# Editing a nanobody against a Microcystis tetratricopeptide repeat protein

Let's begin with a phenylalanine. It sat on a helix of our target, a tetratricopeptide repeat protein from Microcystis, with several side chains of a nanobody gathered around it. Every structure and binding outcome here was computed, and none was measured.

The target, possibly one domain of the protein: MSVWGKSSYSRYVRGKFSYNFRGEIYKRQKRYPEALQDYQKLLELDEKNLIAITNIGLIHYEQGDLNLASSQFQKSLEINPQSAENQLALAVTLYRQGNTGKAIKLAKSALKIDPEFSQVETLQKNLWGDKIIADARKLLSQL

The starting nanobody: DVQLQASGGGSVQAGGSLRLSCVASQNIVSRFYMGWYRQVPGSQRERVALIFGGDIDYAGSVEGRFTISRDNAKNSIYLQMNNLKPEDSAVYYCRAFRLGDYWGQGTQVTVSS

The predicted pose of the binder on its target:
Amino acid sequence: MSVWGKSSYSRYVRGKFSYNFRGEIYKRQKRYPEALQDYQKLLELDEKNLIAITNIGLIHYEQGDLNLASSQFQKSLEINPQSAENQLALAVTLYRQGNTGKAIKLAKSALKIDPEFSQVETLQKNLWGDKIIADARKLLSQL
Amino acid sequence: DVQLQASGGGSVQAGGSLRLSCVASQNIVSRFYMGWYRQVPGSQRERVALIFGGDIDYAGSVEGRFTISRDNAKNSIYLQMNNLKPEDSAVYYCRAFRLGDYWGQGTQVTVSS
């Protein structure tokens, strides 16, 4: 048995947890440059990590960078098309960009996958920011 | 207000197995960092295993012997403990944390040589 193989795997997984957890703390504190740095480190360990990609998108949304946010949510859906969270996040972004018809269709698809995302409390538990929650509330009220 | 109920502890001879369960009172297992910690008297609680999203982490001392799993429909996590050793004797606590930080009451595991 290779000790280096097991050690590398364990350190690799621990690194992802550490960067994600600290990135979430920084994001909650609105320390976006530090959060983005941690999520970038997470992507260096795992370039298709949905948690990192989603959180980078959420941060871009809070900073008003809707095109960058949309790009991240689309990337997440290329990796996992069945992500209710990313479908709803993209739907809210489309809604904010004026694409209301597409936004409603995508939001309904997200809620078919996970109906709990119709509740603001679920968005808060997933650490969505104030701006995207406010816009999500408006979109959800039109369904 | 989240409540965590841990169970499945007991006494077993070295080399034996036990399976711990932890049930949450709210639908949080899919959204929180979930895990198992253990404590012997006079020591700090130590991480045994964590699960979040698609990622799992084990303490080096239990890797290969313990397996954490979850069942989102039952709002539960589990710890399968195989090839138990006397040094695994401890009170085992389940934990759920992210926005909040919640602990179960603990379940005693005693491994005799």

Numbering runs sequentially along each chain, without an antibody scheme. That phenylalanine was the target's Phe17. Every edit was to the nanobody, and each round started from the best design so far.

## Gln26Glu/Ile56Trp

Gln26, in CDR1, only grazed the target's Lys125, while Ile56, in CDR2, brushed its Val13 and Phe17. The pair was predicted to leave the nanobody better able to bind, and both were kept. The pose shifted, and Glu26 formed a salt bridge with Lys125 despite the target's nearby Glu121. Trp56 made only glancing contacts. The bridge may have helped, but neither edit was tested alone.

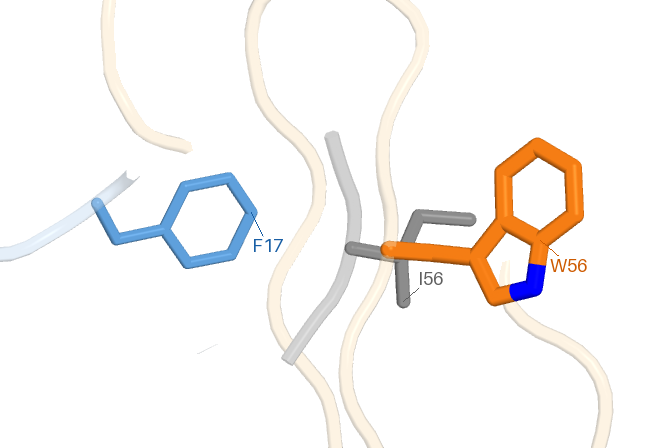
Ile56Trp near Phe17, with the old side chain gray, the new one orange and target residues blue. These views use one predicted model apiece and draw its polar contacts as dashes; the discussion ignores those that don't recur across predictions.

## Tyr33His/Arg98His

Tyr33, in CDR1, lay against the target's Phe17 and Phe21 and hydrogen-bonded to Asn20 and the Phe21 backbone. Arg98, in CDR3, paired with the target's Glu24 and touched Leu127. Predicted affinity fell far below that of the best design so far. No reliable pose emerged. Histidine is shorter than either residue and mostly uncharged, so either loss could have mattered.

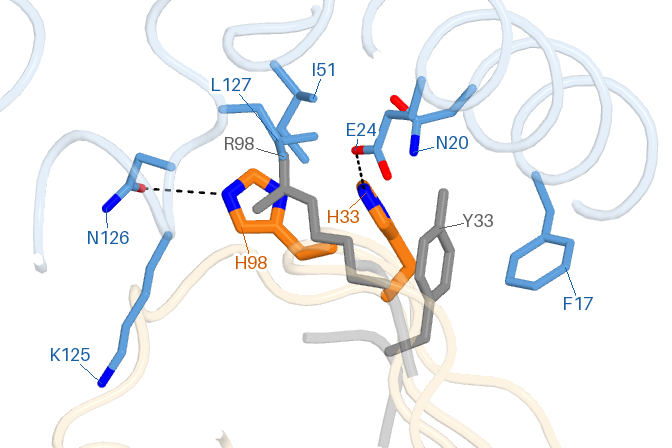
Tyr33His/Arg98His, with target residues including Phe17, Asn20, Glu24 and Leu127.

## Arg98Phe

Here the arginine that bridged to the target's Glu24 changed alone. The variant likely ranked far below the best design so far as a binder, and it could not be placed with confidence. A phenyl ring can cover a leucine but cannot pair with a carboxylate, which suggested that the charge mattered.

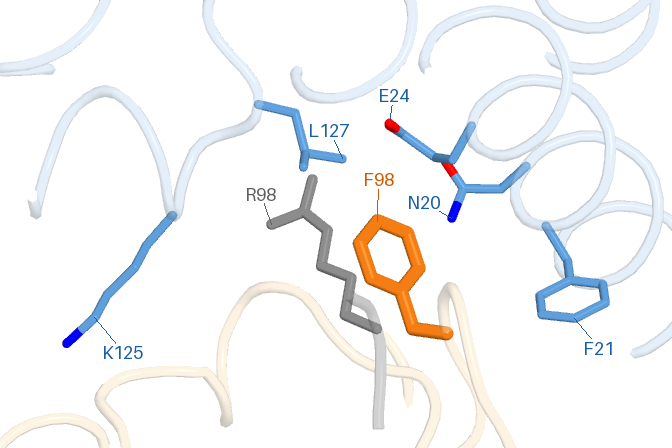
Arg98Phe, with the target's Phe21, Glu24 and Leu127.

## Asn27Arg/Phe52Leu

Asn27, in CDR1, hydrogen-bonded to the target's Glu116, and Phe52, in CDR2, rested on its Phe17 and Ile51. For binding, the pair was computed to be strongly detrimental. Yet Arg27 gained a salt bridge to the target's Asp114, and Leu52 kept the ring's partners. The nanobody's Tyr33 did slip off Phe17, so poorer packing there was one possible cause.

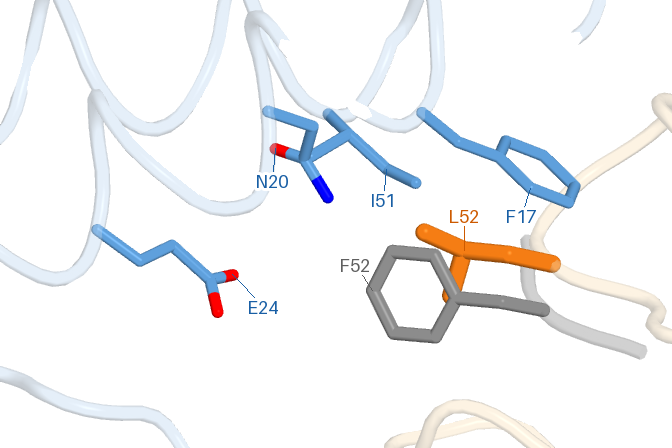
Phe52Leu, with the target's Phe17, Asn20, Glu24 and Ile51.

## Phe52Tyr

This round added a hydroxyl to the ring lying on the target's Phe17 and Ile51. The modelled interaction was neither stronger nor weaker, and Phe52 stayed. Tyr52 preserved the packing and hydrogen-bonded to the target's Asn20 and Glu24. Perhaps those bonds only repaid the cost of stripping water from polar groups.

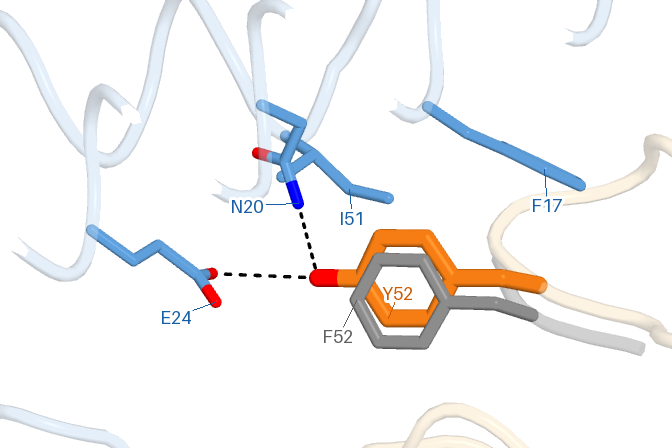
Phe52Tyr, with the target's Phe17, Asn20, Glu24 and Ile51.

## Asp55Leu

Asp55, in CDR2, formed a salt bridge with the target's Lys16 and touched Phe17, but also sat near its Asp46. With leucine, the interface was predicted to bind far better, and the edit was carried forward. The pose shifted, and Leu55 nestled against the target's Lys16, Phe17, Asn20 and Ile51. Burying a nonpolar side chain and removing the repulsion probably outweighed the salt bridges lost here and at the nanobody's Glu26.

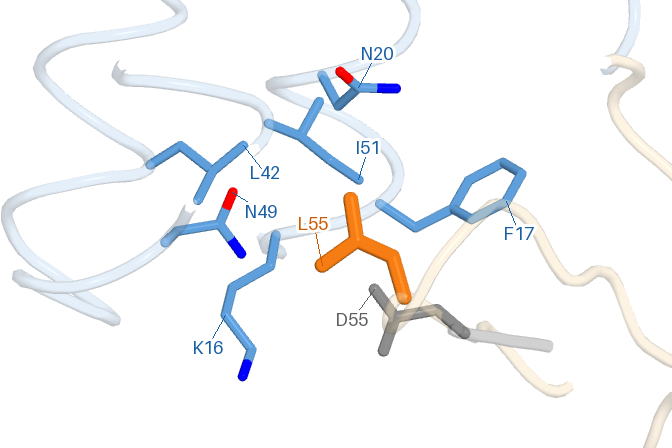
Asp55Leu, with target residues including Lys16, Phe17, Asn20 and Ile51.

## Arg31Lys/Arg98Thr

Arg31, in CDR1, made salt bridges with the target's Asp114 and Glu116, while Arg98 still held its Glu24. This variant was expected to be much less able to bind, and it had no dependable pose. Lysine retained a charge and threonine did not, making position 98 the likelier culprit, though the edits came together.

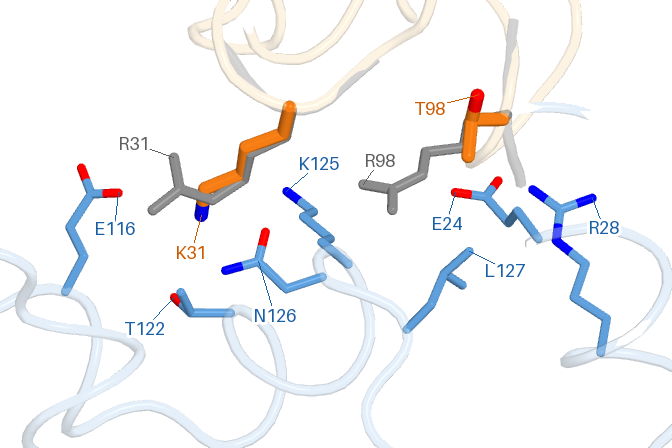
Arg31Lys/Arg98Thr laid onto the earlier design's pose, with the target's Glu24, Glu116 and Leu127.

## Arg31Tyr

Now Arg31, partner of the target's Asp114 and Glu116, became aromatic. Predicted affinity rose above that of the best design so far, and the edit was kept. Tyr31 gave up the salt bridges and leaned on the target's Lys125. A ring against lysine's long hydrocarbon stem may have been worth more than charge pairs competing with water.

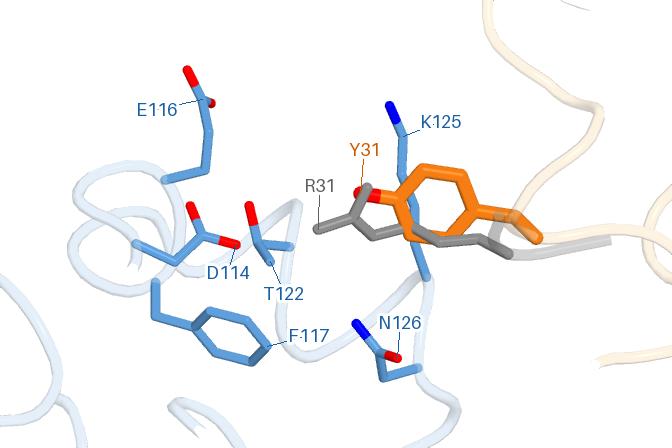
Arg31Tyr, with target residues including Asp114, Glu116 and Lys125.

## Phe52Ile

We return to the ring on the target's Phe17 and Ile51. With isoleucine there, the nanobody likely ranked far below the best design so far. Ile52 touched Phe17 but lost Ile51, and the nanobody's Arg98 lost a hydrogen bond to the target's Lys125 backbone. The shorter side chain seemingly could not span the patch as phenylalanine and tyrosine had.

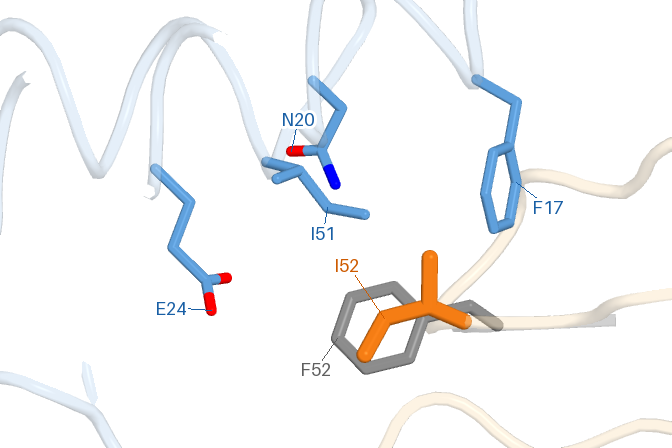
Phe52Ile, with the target's Phe17, Asn20, Glu24 and Ile51.

## Tyr31Met/Leu55Ile

Tyr31 lay on the target's Lys125, and Leu55 among its Lys16, Phe17, Asn20 and Ile51. As far as predicted binding went, the pair was detrimental. Both replacements kept the same partners, and the nanobody's framework even picked up the target's Met1, so the contacts did not explain the decline.

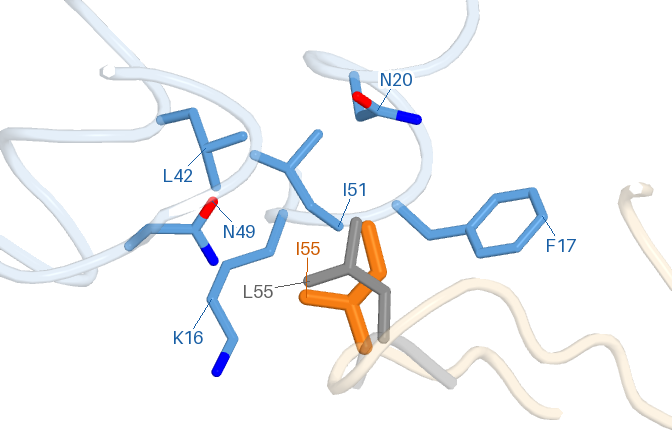
Leu55Ile, with target residues including Lys16, Phe17, Asn20 and Ile51.

## Leu99Arg

Leu99, in CDR3, rested against the target's Leu127. Arginine made the computed interaction weaker. It still reached Leu127, but brought a positive charge close to the target's Arg28, and that repulsion was the probable cost.

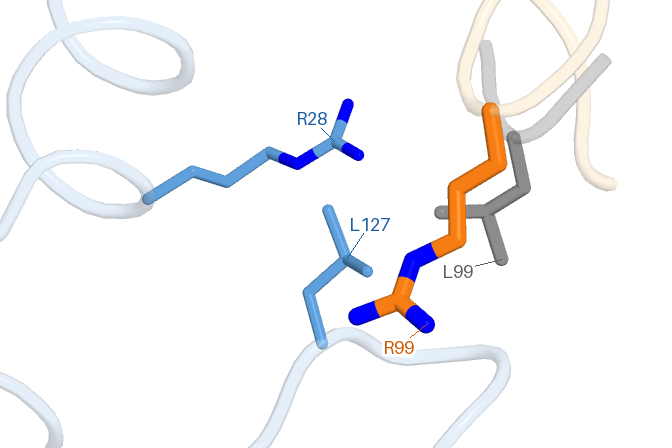
Leu99Arg, with the target's Arg28 and Leu127.

## Asp57Asn/Phe97Met

Asp57, in CDR2, touched the target's Phe17, and Phe97, in CDR3, sat against its Val3 and Phe21. This interface was predicted to bind worse. Asn57 added contact with the target's Arg14, whereas Met97 found no stable partner. Losing the ring was a plausible cause, though not an isolated one.

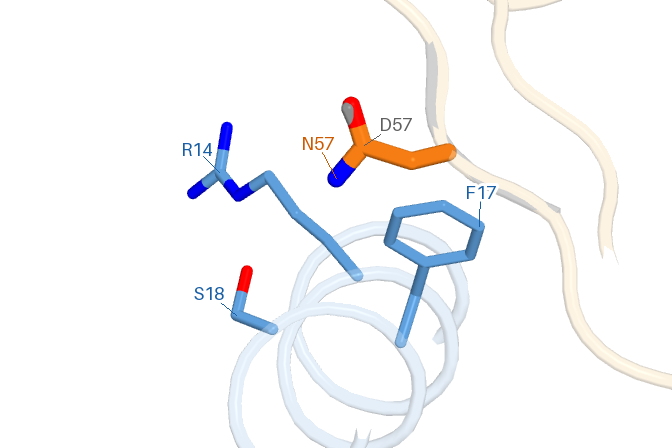
Asp57Asn, with the old binder laid onto the new pose, beside the target's Arg14, Phe17 and Ser18.

## Phe97His

Next, the ring against the target's Val3 and Phe21 changed by itself. The edit was thought to leave the nanobody far less able to bind. His97 merely skimmed Phe21. A smaller, polar ring apparently made a poor cover for this hydrophobic patch.

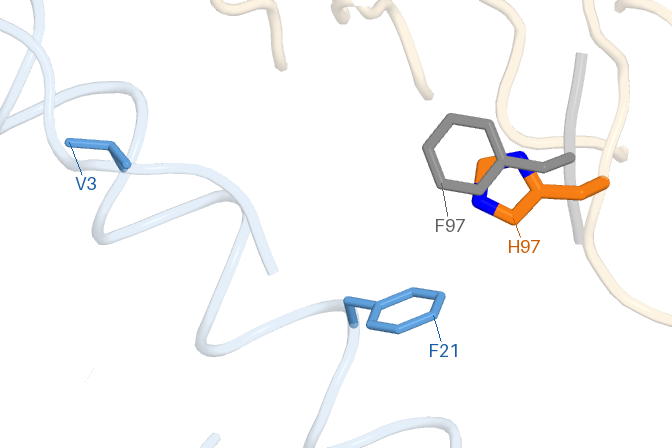
Phe97His, with the target's Val3 and Phe21.

## Phe52Leu/Phe97Val

Phe52 covered the target's Phe17 and Ile51, and Phe97 its Val3 and Phe21. Expected affinity stood far below that of the best design so far, and no trustworthy pose was found. Both replacements were hydrophobic but smaller, suggesting that size and shape mattered too, although their shares could not be separated.

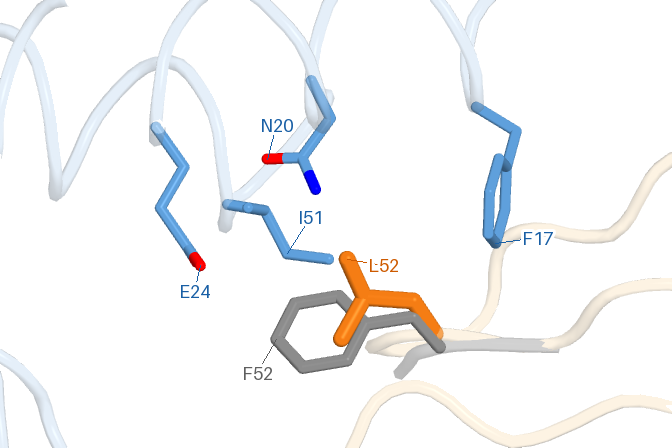
Phe52Leu laid onto the earlier design's pose, with the target's Phe17, Asn20, Glu24 and Ile51.

## Leu55Ile

Leu55, tucked against the target's Lys16, Phe17, Asn20 and Ile51, now became its isomer with no accompanying edit. The variant likely ranked far below the best design so far. The pose moved, Ile55 lost Lys16 and Asn20, and the nanobody's Phe97 left the target's Val3. Branching nearer the backbone may have spoiled the fit. Why the earlier pairing with Tyr31Met cost less remained unclear.

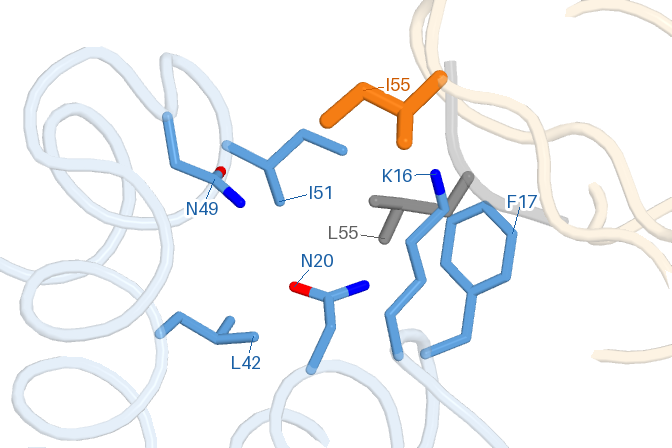
Leu55Ile, with target residues including Lys16, Phe17, Asn20 and Ile51.

## Leu55Asp

The same leucine, between the target's Lys16 and Ile51, reverted to the starting aspartate. For binding, this was predicted to be highly detrimental. The pose shifted and the Lys16 salt bridge returned, but packing on Lys16, Asn20 and Ile51 disappeared. Again, nonpolar filling seemed more valuable here than a charge pair.

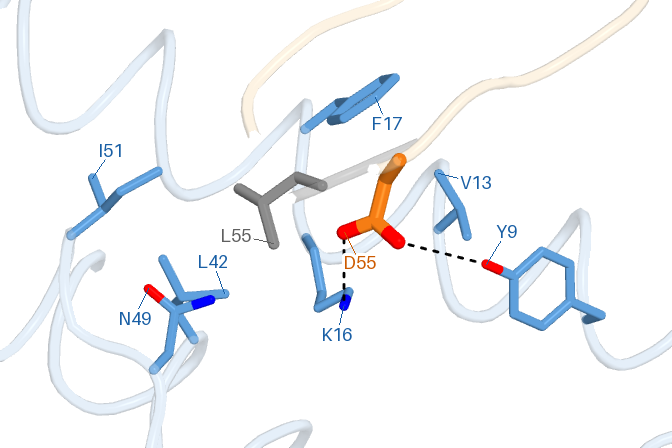
Leu55Asp, with target residues including Lys16, Phe17 and Ile51.

## Leu50Phe/Leu55Phe

Leu50, in CDR2, touched the target's Phe17, as did Leu55 from its niche beside Lys16 and Ile51. The pair made the modelled interaction much weaker, with no convincing pose. Extra rings may have overcrowded Phe17, though either edit could have been responsible.

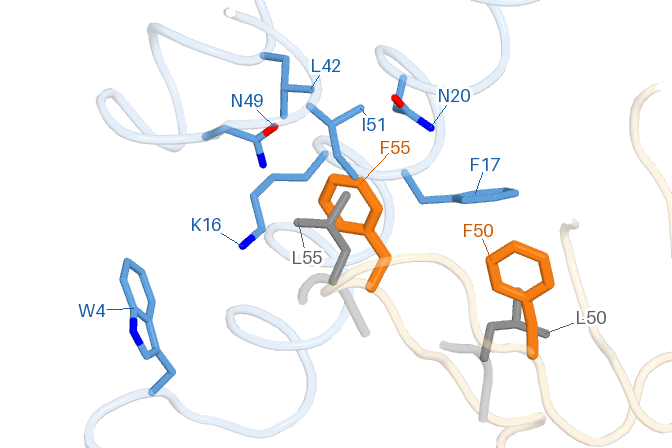
Leu50Phe/Leu55Phe, with target residues including Trp4, Lys16, Phe17 and Ile51.

## Gln26Glu/Tyr31/Leu55/Trp56

The best design overall carried Gln26Glu/Arg31Tyr/Asp55Leu/Ile56Trp. Its interface was confidently modelled, and it was predicted to bind far better than the starting nanobody.

Its sequence: DVQLQASGGGSVQAGGSLRLSCVASENIVSYFYMGWYRQVPGSQRERVALIFGGLWDYAGSVEGRFTISRDNAKNSIYLQMNNLKPEDSAVYYCRAFRLGDYWGQGTQVTVSS

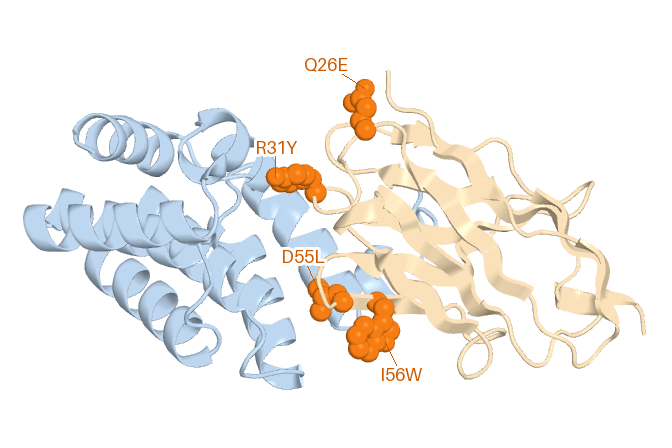
The final complex, with the target pale blue, the nanobody pale orange and the side chains that differ from the start as orange spheres.

So what did this target want? The predictions favored well-fitted hydrophobic cover around its Phe17 and Ile51, supplied by leucine at nanobody position 55 and phenylalanine or tyrosine at 52. Leu50 and Tyr33 completed that cluster, with Tyr33 also hydrogen-bonding to the target's Asn20 and Glu24, though neither was edited alone.

Elsewhere, they favored Phe97 against the target's Val3 and Phe21, Arg98 paired with its Glu24, Leu99 on its Leu127 and Tyr31 on its Lys125.

They disfavored isoleucine at 52 or 55, aspartate at 55, a small polar ring at 97, losing the arginine at 98, and positive charge at 99 beside the target's Arg28. Salt bridges had to be judged individually: the one to Glu24 appeared worth keeping, while at positions 31 and 55 the predictions preferred packing.